# Designing a minibinder against a TetR family regulator

The target is a TetR family transcriptional regulator from Aquificota, possibly just one domain of it.

Target sequence: MKYRFTMGRREREFQLRKREILDAALELFAKKGYAGTSMQEIAKEAEFAVGTLYKFFPTKEELYRELVLERARGIHDTLMSAFDEAEVIPLLKKIVQLKWQIMQENRVFLKLYFSELWETRFSLQQTLTGEVKQLYRRYFERLVWVFKRGVEEGVFKRKSPRLYALAFEGMVNNILLEALDEDSIGFLPEDVLDLFLNSILLEG

The site is mostly helical. It combines hydrophobic side chains (Phe114, Trp118, Leu128, Tyr136, Leu177) with basic ones (Lys133, Arg137) and an acidic patch (Glu178, Asp181, Glu182).

The starting binder has 83 residues: RRRRMSAETRAAVRLAIALIRLLLDADDDDDGDAETRRRRRRLALALFVFVKFHTDDDDPLAREFRRLFRRFRRRNPSARIFR

Folding the sequences together gives this model.
């Protein structure tokens, strides 16, 4: 009991410190860019000795990788919760709602990630894109199955479910990217979905 | 393992690439106001993201994507995409 309690507390403290470092890093990366930020600056911002920082993250590349993957996995898990909805249209509404919530709660991270996605120095972005692409593909294939259900149940016109999923993602994600830089874009998330659904509903 | 791009995905990627080209051509004309130019850049970015996540790196369409992306980056350093 004493042994297990001690390890549980130490692990919790380790994860809290790790998160503090990642939060400080996110703020600096967003302000100065990845290339313009040093491990020494991150340590100073997080109020750690730089030697302690290196115990958590051996390199800036490893720190950035952990930041991106932690956020991407959390975003993925939140978005995947929409698939617990039983009915197709409420499920699609939940996806749009969650995407809007994710954008609002992760604005700084998403701006950083998409600004740095195209950096091709070293193989860092290739590795990160691979795992993030895998998460996205899992989500996207589940979305295709939702549209397939909608067609089979007579909710949607009989068109390719994959084409529906591609169009839905293209429209919603483009509008979300527009909203990243502005507090308001002049319409509600449900307006976007209503526009899309009006074009594909079998009976309307 | 083995991944095959569906006919639908390939068509959507080709369309996205064509739209990116049109947006970059419009940006070269530089006849819009600052808000219009910013919206074109964000739309182009959204289309680049779409192509990146739906195209394998060894696909011929990825070569065209990379060419257009280099053109985009010359006009839009990462620090200027979100202002």
């Amino acid at each position: 009991m004493k042994y297990r309690f001690t390890m549980g507390r130490r692990e919790r403290e380790f994860q809290l410190r790790k998160r503090e470092i990642l939060d400080a890093a996110l703020e600096l990366f967003a302000k100065k860019g990845y290339a313009g930020t040093s491990m020494q600056e991150i340590a100073k911002e997080a109020e750690f000795a730089v030697g302690t920082l290196y115990k958590f993250f051996p390199t800036k590349e490893e720190l950035y990788r952990e930041l991106v993957l932690e956020r991407a996995r959390g975003i993925h898990d939140t978005l995947m919760s929409a698939f617990d909805e039983a009915e197709v249209i409420p499920l699609l509404k939940k996806i749009v709602q969650l995407k809007w919530q994710i954008m609002q709660e992760n604005r700084v991270f998403l701006k950083l990630y998409f600004s740095e996605l195209w950096e091709t120095r070293f193989s860092l972005q290739q590795t990160l894109t691979g795992e993030v692409k895998q998460l996205y593909r899992r989500y996207f294939e589940r979305l295709v199955w939702v549209f397939k259900r909608g067609v089979e149940e007579g909710v949607f016109k009989r068109k390719s479910p994959r084409l529906y999923a591609l169009a839905f993602e293209g429209m919603v994600n483009n509008i979300l990217l527009e909203a990243l830089d502005e507090d308001s874009i002049g319409f509600l998330p449900e307006d976007v979905l209503d526009l899309f659904l009006n074009s594909i509903l079998l009976e309307g | 393992r083995r991944r095959r791009m569906s006919a639908e995905t390939r068509a959507a990627v080709r369309l996205a690439i064509a739209l990116i080209r049109l947006l970059l051509d419009a940006d070269d004309d530089d006849d819009g106001d600052a808000e219009t130019r910013r919206r074109r850049r964000r739309l182009a970015l959204a289309l680049f993201v779409f192509v990146k996540f739906h195209t394998d790196d060894d696909d011929p369409l990825a070569r065209e994507f990379r060419r257009l992306f280099r053109r985009f980056r010359r006009r839009n350093p990462s620090a200027r995409i979100f202002r």

All structures and outcomes here are predicted by a structural model, so they are plausible but untested. Each design is built on the current lead and compared with it.

## The tail and helix 2

With p.Ser78Gly, predicted binding is essentially unchanged. Binder Ser78 rests against target Ser115, whereas glycine makes no lasting contact. Other binder residues trade places around target Trp118, and the serine looks dispensable. The starting design remains the lead.

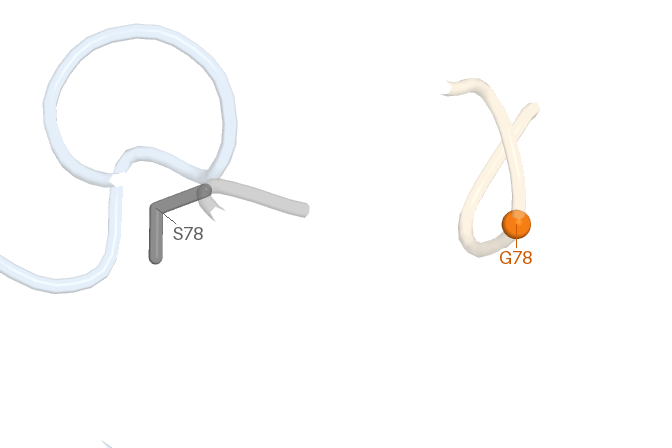
The p.Ser78Gly site, old binder laid onto the new pose, with old side chains gray, new ones orange and blue reserved for target residues, none close enough to draw here. Only one of the repeated predictions is pictured each time, with dashes for its possible hydrogen bonds; a bond that most other predictions lack is treated as absent in the text.

The change p.Leu45His makes the modelled interaction much weaker. Leu45, on binder helix 2, lies against target Leu177, and with histidine the model cannot place the binder reliably. A polar ring is probably a poor partner for that greasy surface.

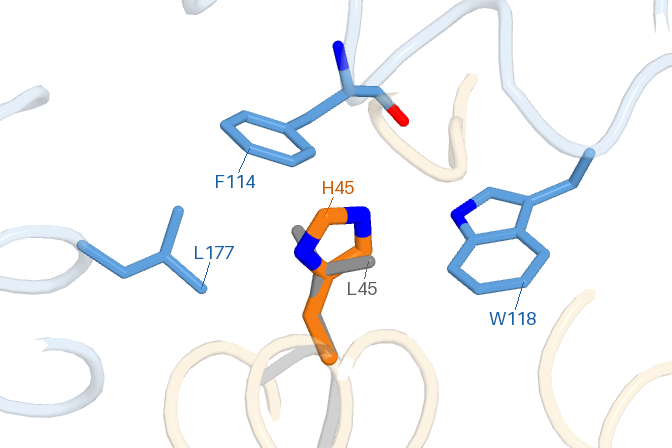
The p.Leu45His variant laid onto the earlier pose, with target Phe114, Trp118 and Leu177.

Next door, p.Ala46Asn reduces predicted binding. The binder's alanine sits against target Asn174, and the variant has no dependable pose. There may be room here for little more than a methyl group.

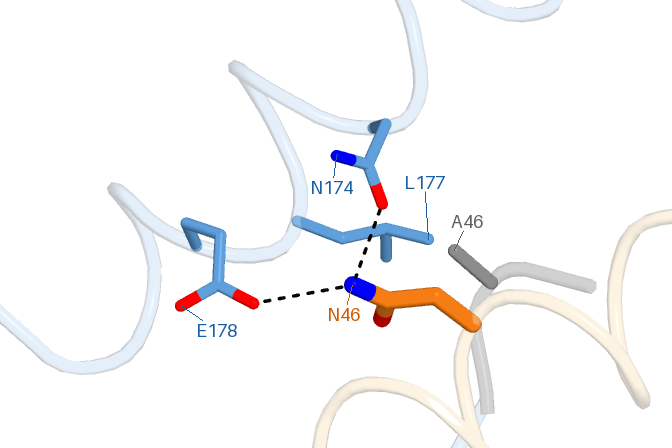
The p.Ala46Asn change beside target Asn174, Leu177 and Glu178.

For p.Arg83Met, computed binding goes down sharply. The binder's last residue makes a backbone hydrogen bond to target Asp181, and the variant's placement is uncertain. Methionine could form that same bond, so the contact does not explain the drop, though losing a positive charge near the acidic patch might.

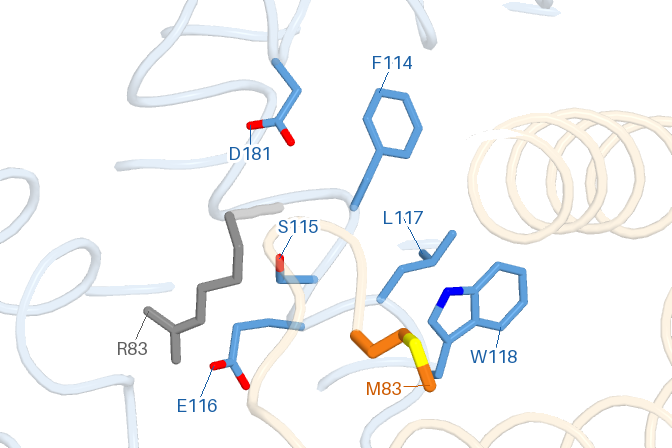
The p.Arg83Met variant laid onto the earlier pose, with target Phe114 through Trp118 and Asp181.

## Helices 1 and 3

The modelled interaction gets weaker with p.Thr9Ile. Thr9, on binder helix 1, only grazes target Arg162 and Leu166, and the isoleucine design has no trustworthy pose. Such light contacts leave the cause unclear.

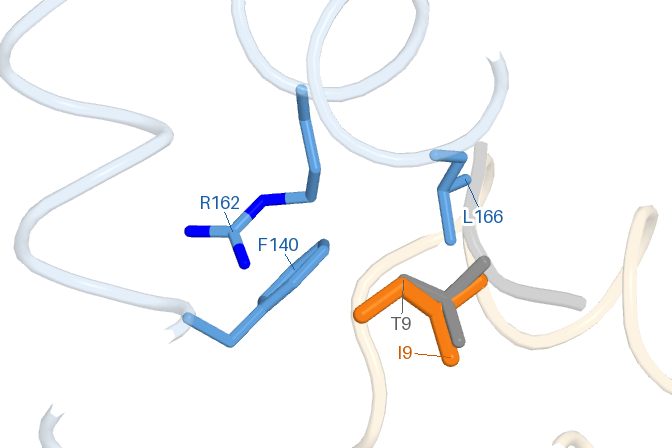
The p.Thr9Ile change with target Phe140, Arg162 and Leu166.

On helix 3, p.Arg70Glu improves predicted binding. Neither side chain holds a stable contact with the target, so the effect is presumably indirect. Binder Arg41, Arg42 and Leu45 gain contacts with target Trp118, Leu177 and Phe114 respectively, while binder Lys52 and Phe65 leave Trp118 and Ser78 leaves Ser115. This design becomes the current lead.

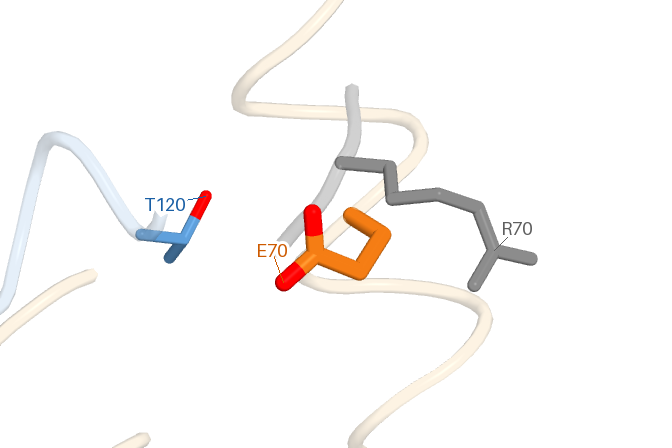
The p.Arg70Glu change near target Thr120.

Computed binding goes up with p.Leu24Ile, on helix 1. This position has no persistent target contact before or after, so the interface offers no explanation, although packing within the binder could be involved. The change is kept alongside Glu70.

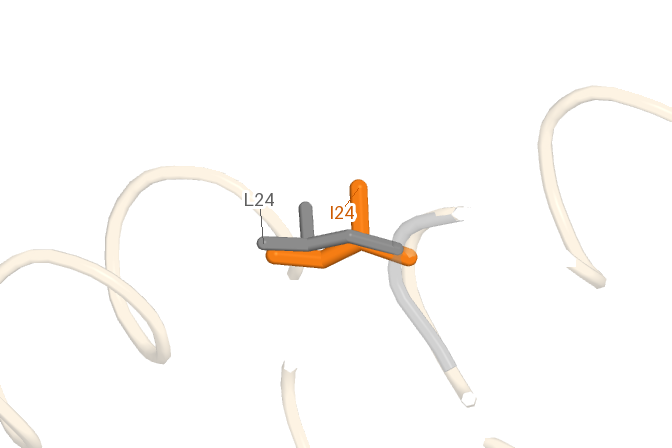
The p.Leu24Ile change, with no target residue close enough to draw.

## Around target Trp118 and Tyr136

With p.Ile81Tyr, predicted binding is reduced. Ile81, in the binder's tail, touches target Phe114, Ser115 and Trp118. Tyrosine keeps only Trp118, adding a hydrogen bond to it, while binder Arg41 loses its hold on that tryptophan. The larger, more polar ring may fit this spot poorly.

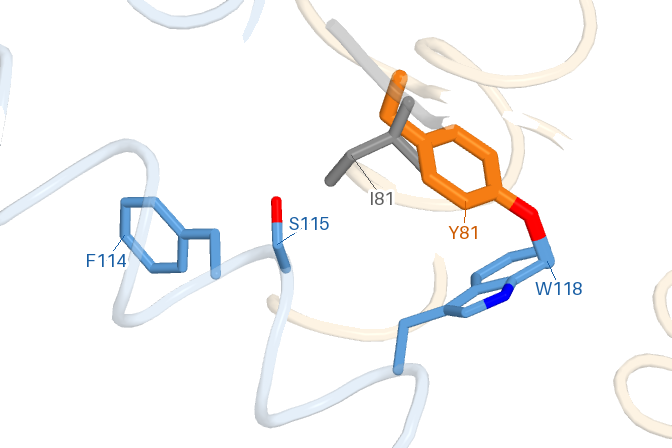
The p.Ile81Tyr change with target Phe114, Ser115 and Trp118.

The change p.His54Tyr also weakens the modelled interaction. His54, at the end of binder helix 2, hydrogen-bonds to target Tyr136 and nestles against it and Phe140. Tyrosine retains all this and reaches Leu166, but binder Glu8 stops packing against target Arg162. The longer side chain may nudge the binder out of position, though the contacts do not settle it.

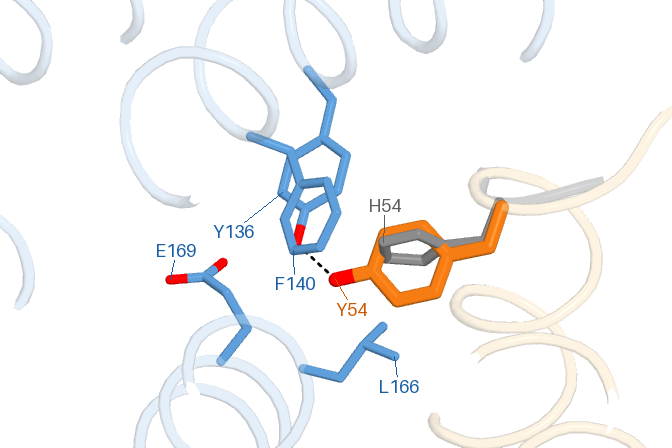
The p.His54Tyr change among target Tyr136, Phe140, Leu166 and Glu169.

Reversing a charge with p.Asp56Arg leaves computed binding about level. Binder Asp56 forms a salt bridge with target Arg137, whereas arginine merely brushes Lys133. A new salt bridge from binder Arg38 to target Asp181 may compensate, or the original pair may contribute little. The lead keeps Asp56.

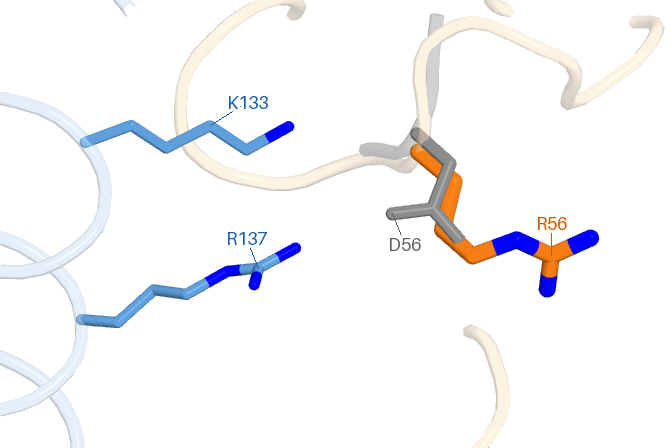
The p.Asp56Arg change with target Lys133 and Arg137.

## Target Phe114 and the Lys133 side of the site

Predicted binding is greatly reduced by p.Val49Ala. Val49, on binder helix 2, presses against target Phe114, and with alanine the model finds no convincing arrangement. Removing two methyl groups probably leaves a gap in the hydrophobic middle of the interface.

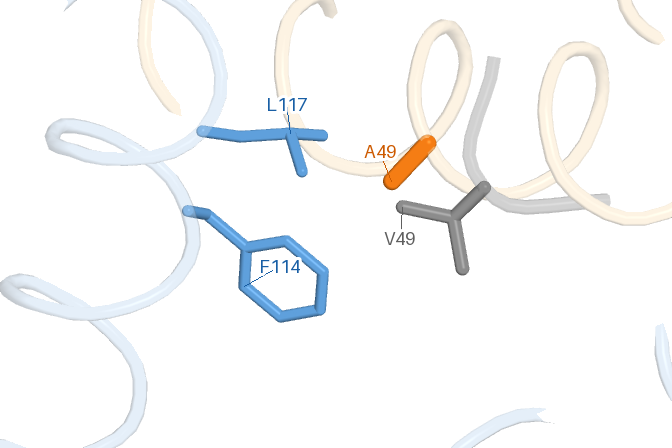
The p.Val49Ala change with target Phe114 and Leu117.

For p.Phe82Gln, computed binding goes down. Phe82, in the binder's tail, lies against target Lys111, Phe114, Leu177, Leu180 and Asp181. Glutamine holds none of these, and binder Leu45 and Ile81 lose their contacts with Phe114 and Trp118 respectively, despite some gains elsewhere. The phenyl ring appears to anchor the tail in a largely nonpolar pocket.

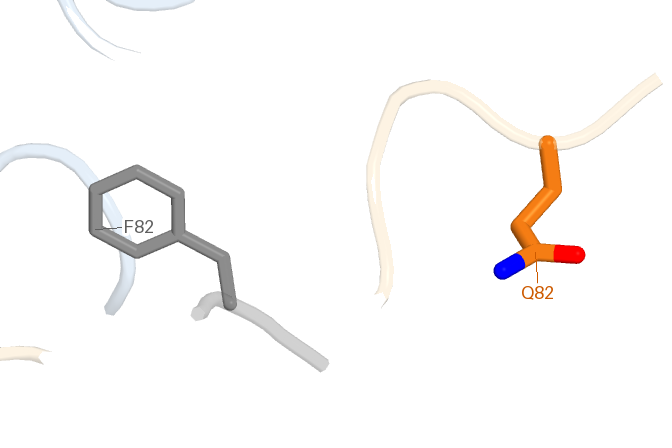
The p.Phe82Gln site, old binder laid onto the new pose, with no target residue close enough to draw.

The change p.Asp57Glu makes no real difference to the modelled interaction. Asp57, in a binder loop, hydrogen-bonds to target Gln126, while the longer glutamate finds no regular partner. That bond seems to be worth little, and the lead stays as it is.

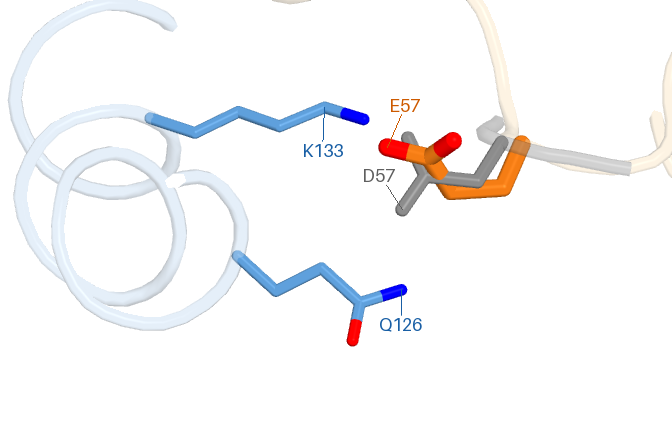
The p.Asp57Glu change with target Gln126 and Lys133.

Back in the tail, p.Phe82Asp makes the modelled interaction far weaker. The ring is gone again, and this time no reliable pose emerges. Both polar replacements give up hydrophobic packing, and aspartate probably suffers further from bringing a negative charge near target Asp181.

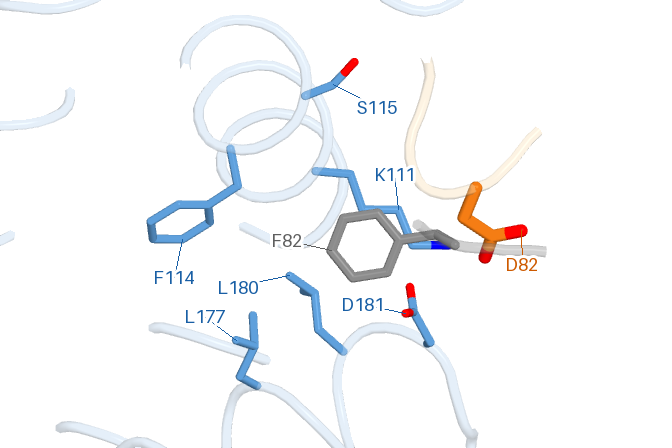
The p.Phe82Asp change with target Lys111, Phe114, Leu177, Leu180 and Asp181.

With p.Phe53Leu, predicted binding is improved. Phe53, on binder helix 2, contacts target Thr129, Val132, Lys133 and Tyr136. Leucine keeps the last two and the backbone hydrogen bond to Arg137. Meanwhile, binder Phe48, Val49 and Lys52 all gain contact with target Leu128, with Lys52 leaving Thr129. The smaller side chain may let the helix settle against Leu128. This design takes over as the current lead.

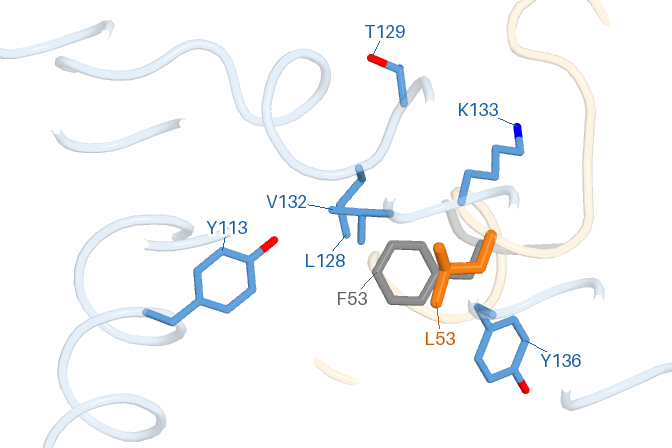
The p.Phe53Leu change with target Leu128, Thr129, Val132, Lys133 and Tyr136.

Computed binding holds roughly steady with p.Ile81Val, which is not carried forward. Valine keeps target Trp118 but loses Phe114 and Ser115, and binder Val49 slips off Leu128. Tyrosine loses the same two contacts at position 81, so its penalty more likely comes from bulk or polarity.

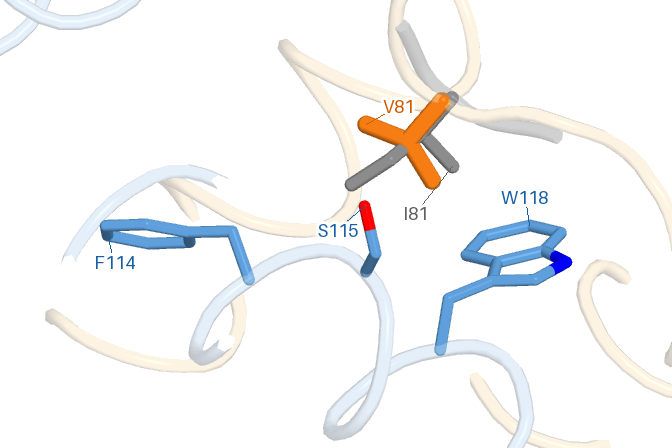
The p.Ile81Val change with target Phe114, Ser115 and Trp118.

## What the predictions favor

The best design is p.Leu24Ile + p.Arg70Glu + p.Phe53Leu. Its predicted binding is greatly improved over the start, and the model is confident of its interface.

Final sequence: RRRRMSAETRAAVRLAIALIRLLIDADDDDDGDAETRRRRRRLALALFVFVKLHTDDDDPLAREFRRLFERFRRRNPSARIFR

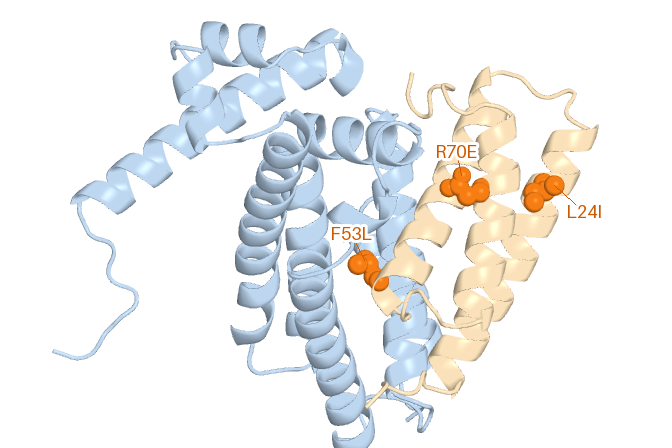
The final complex, target pale blue and binder pale orange, with the side chains that differ from the start as orange spheres.

The predictions favor a nonpolar face on binder helix 2: leucine at 45 against target Phe114, Leu117 and Trp118, a small residue at 46, valine rather than alanine at 49, and leucine rather than phenylalanine at 53. At 54, histidine suits target Tyr136 better than tyrosine does.

In the binder's tail, they favor a compact aliphatic residue at 81 against target Trp118, phenylalanine at 82 and arginine at 83. Binder Arg42 pairs with target Glu178 and Asp181, although it is never varied. Glu70, Ile24 and Thr9 are preferred despite little or no direct contact, while 56, 57 and 78 tolerate the changes tried.

The changes to avoid are polar side chains at 45 or 82, extra bulk at 46, 54 or 81, trimming Val49 and giving up the arginine at 83.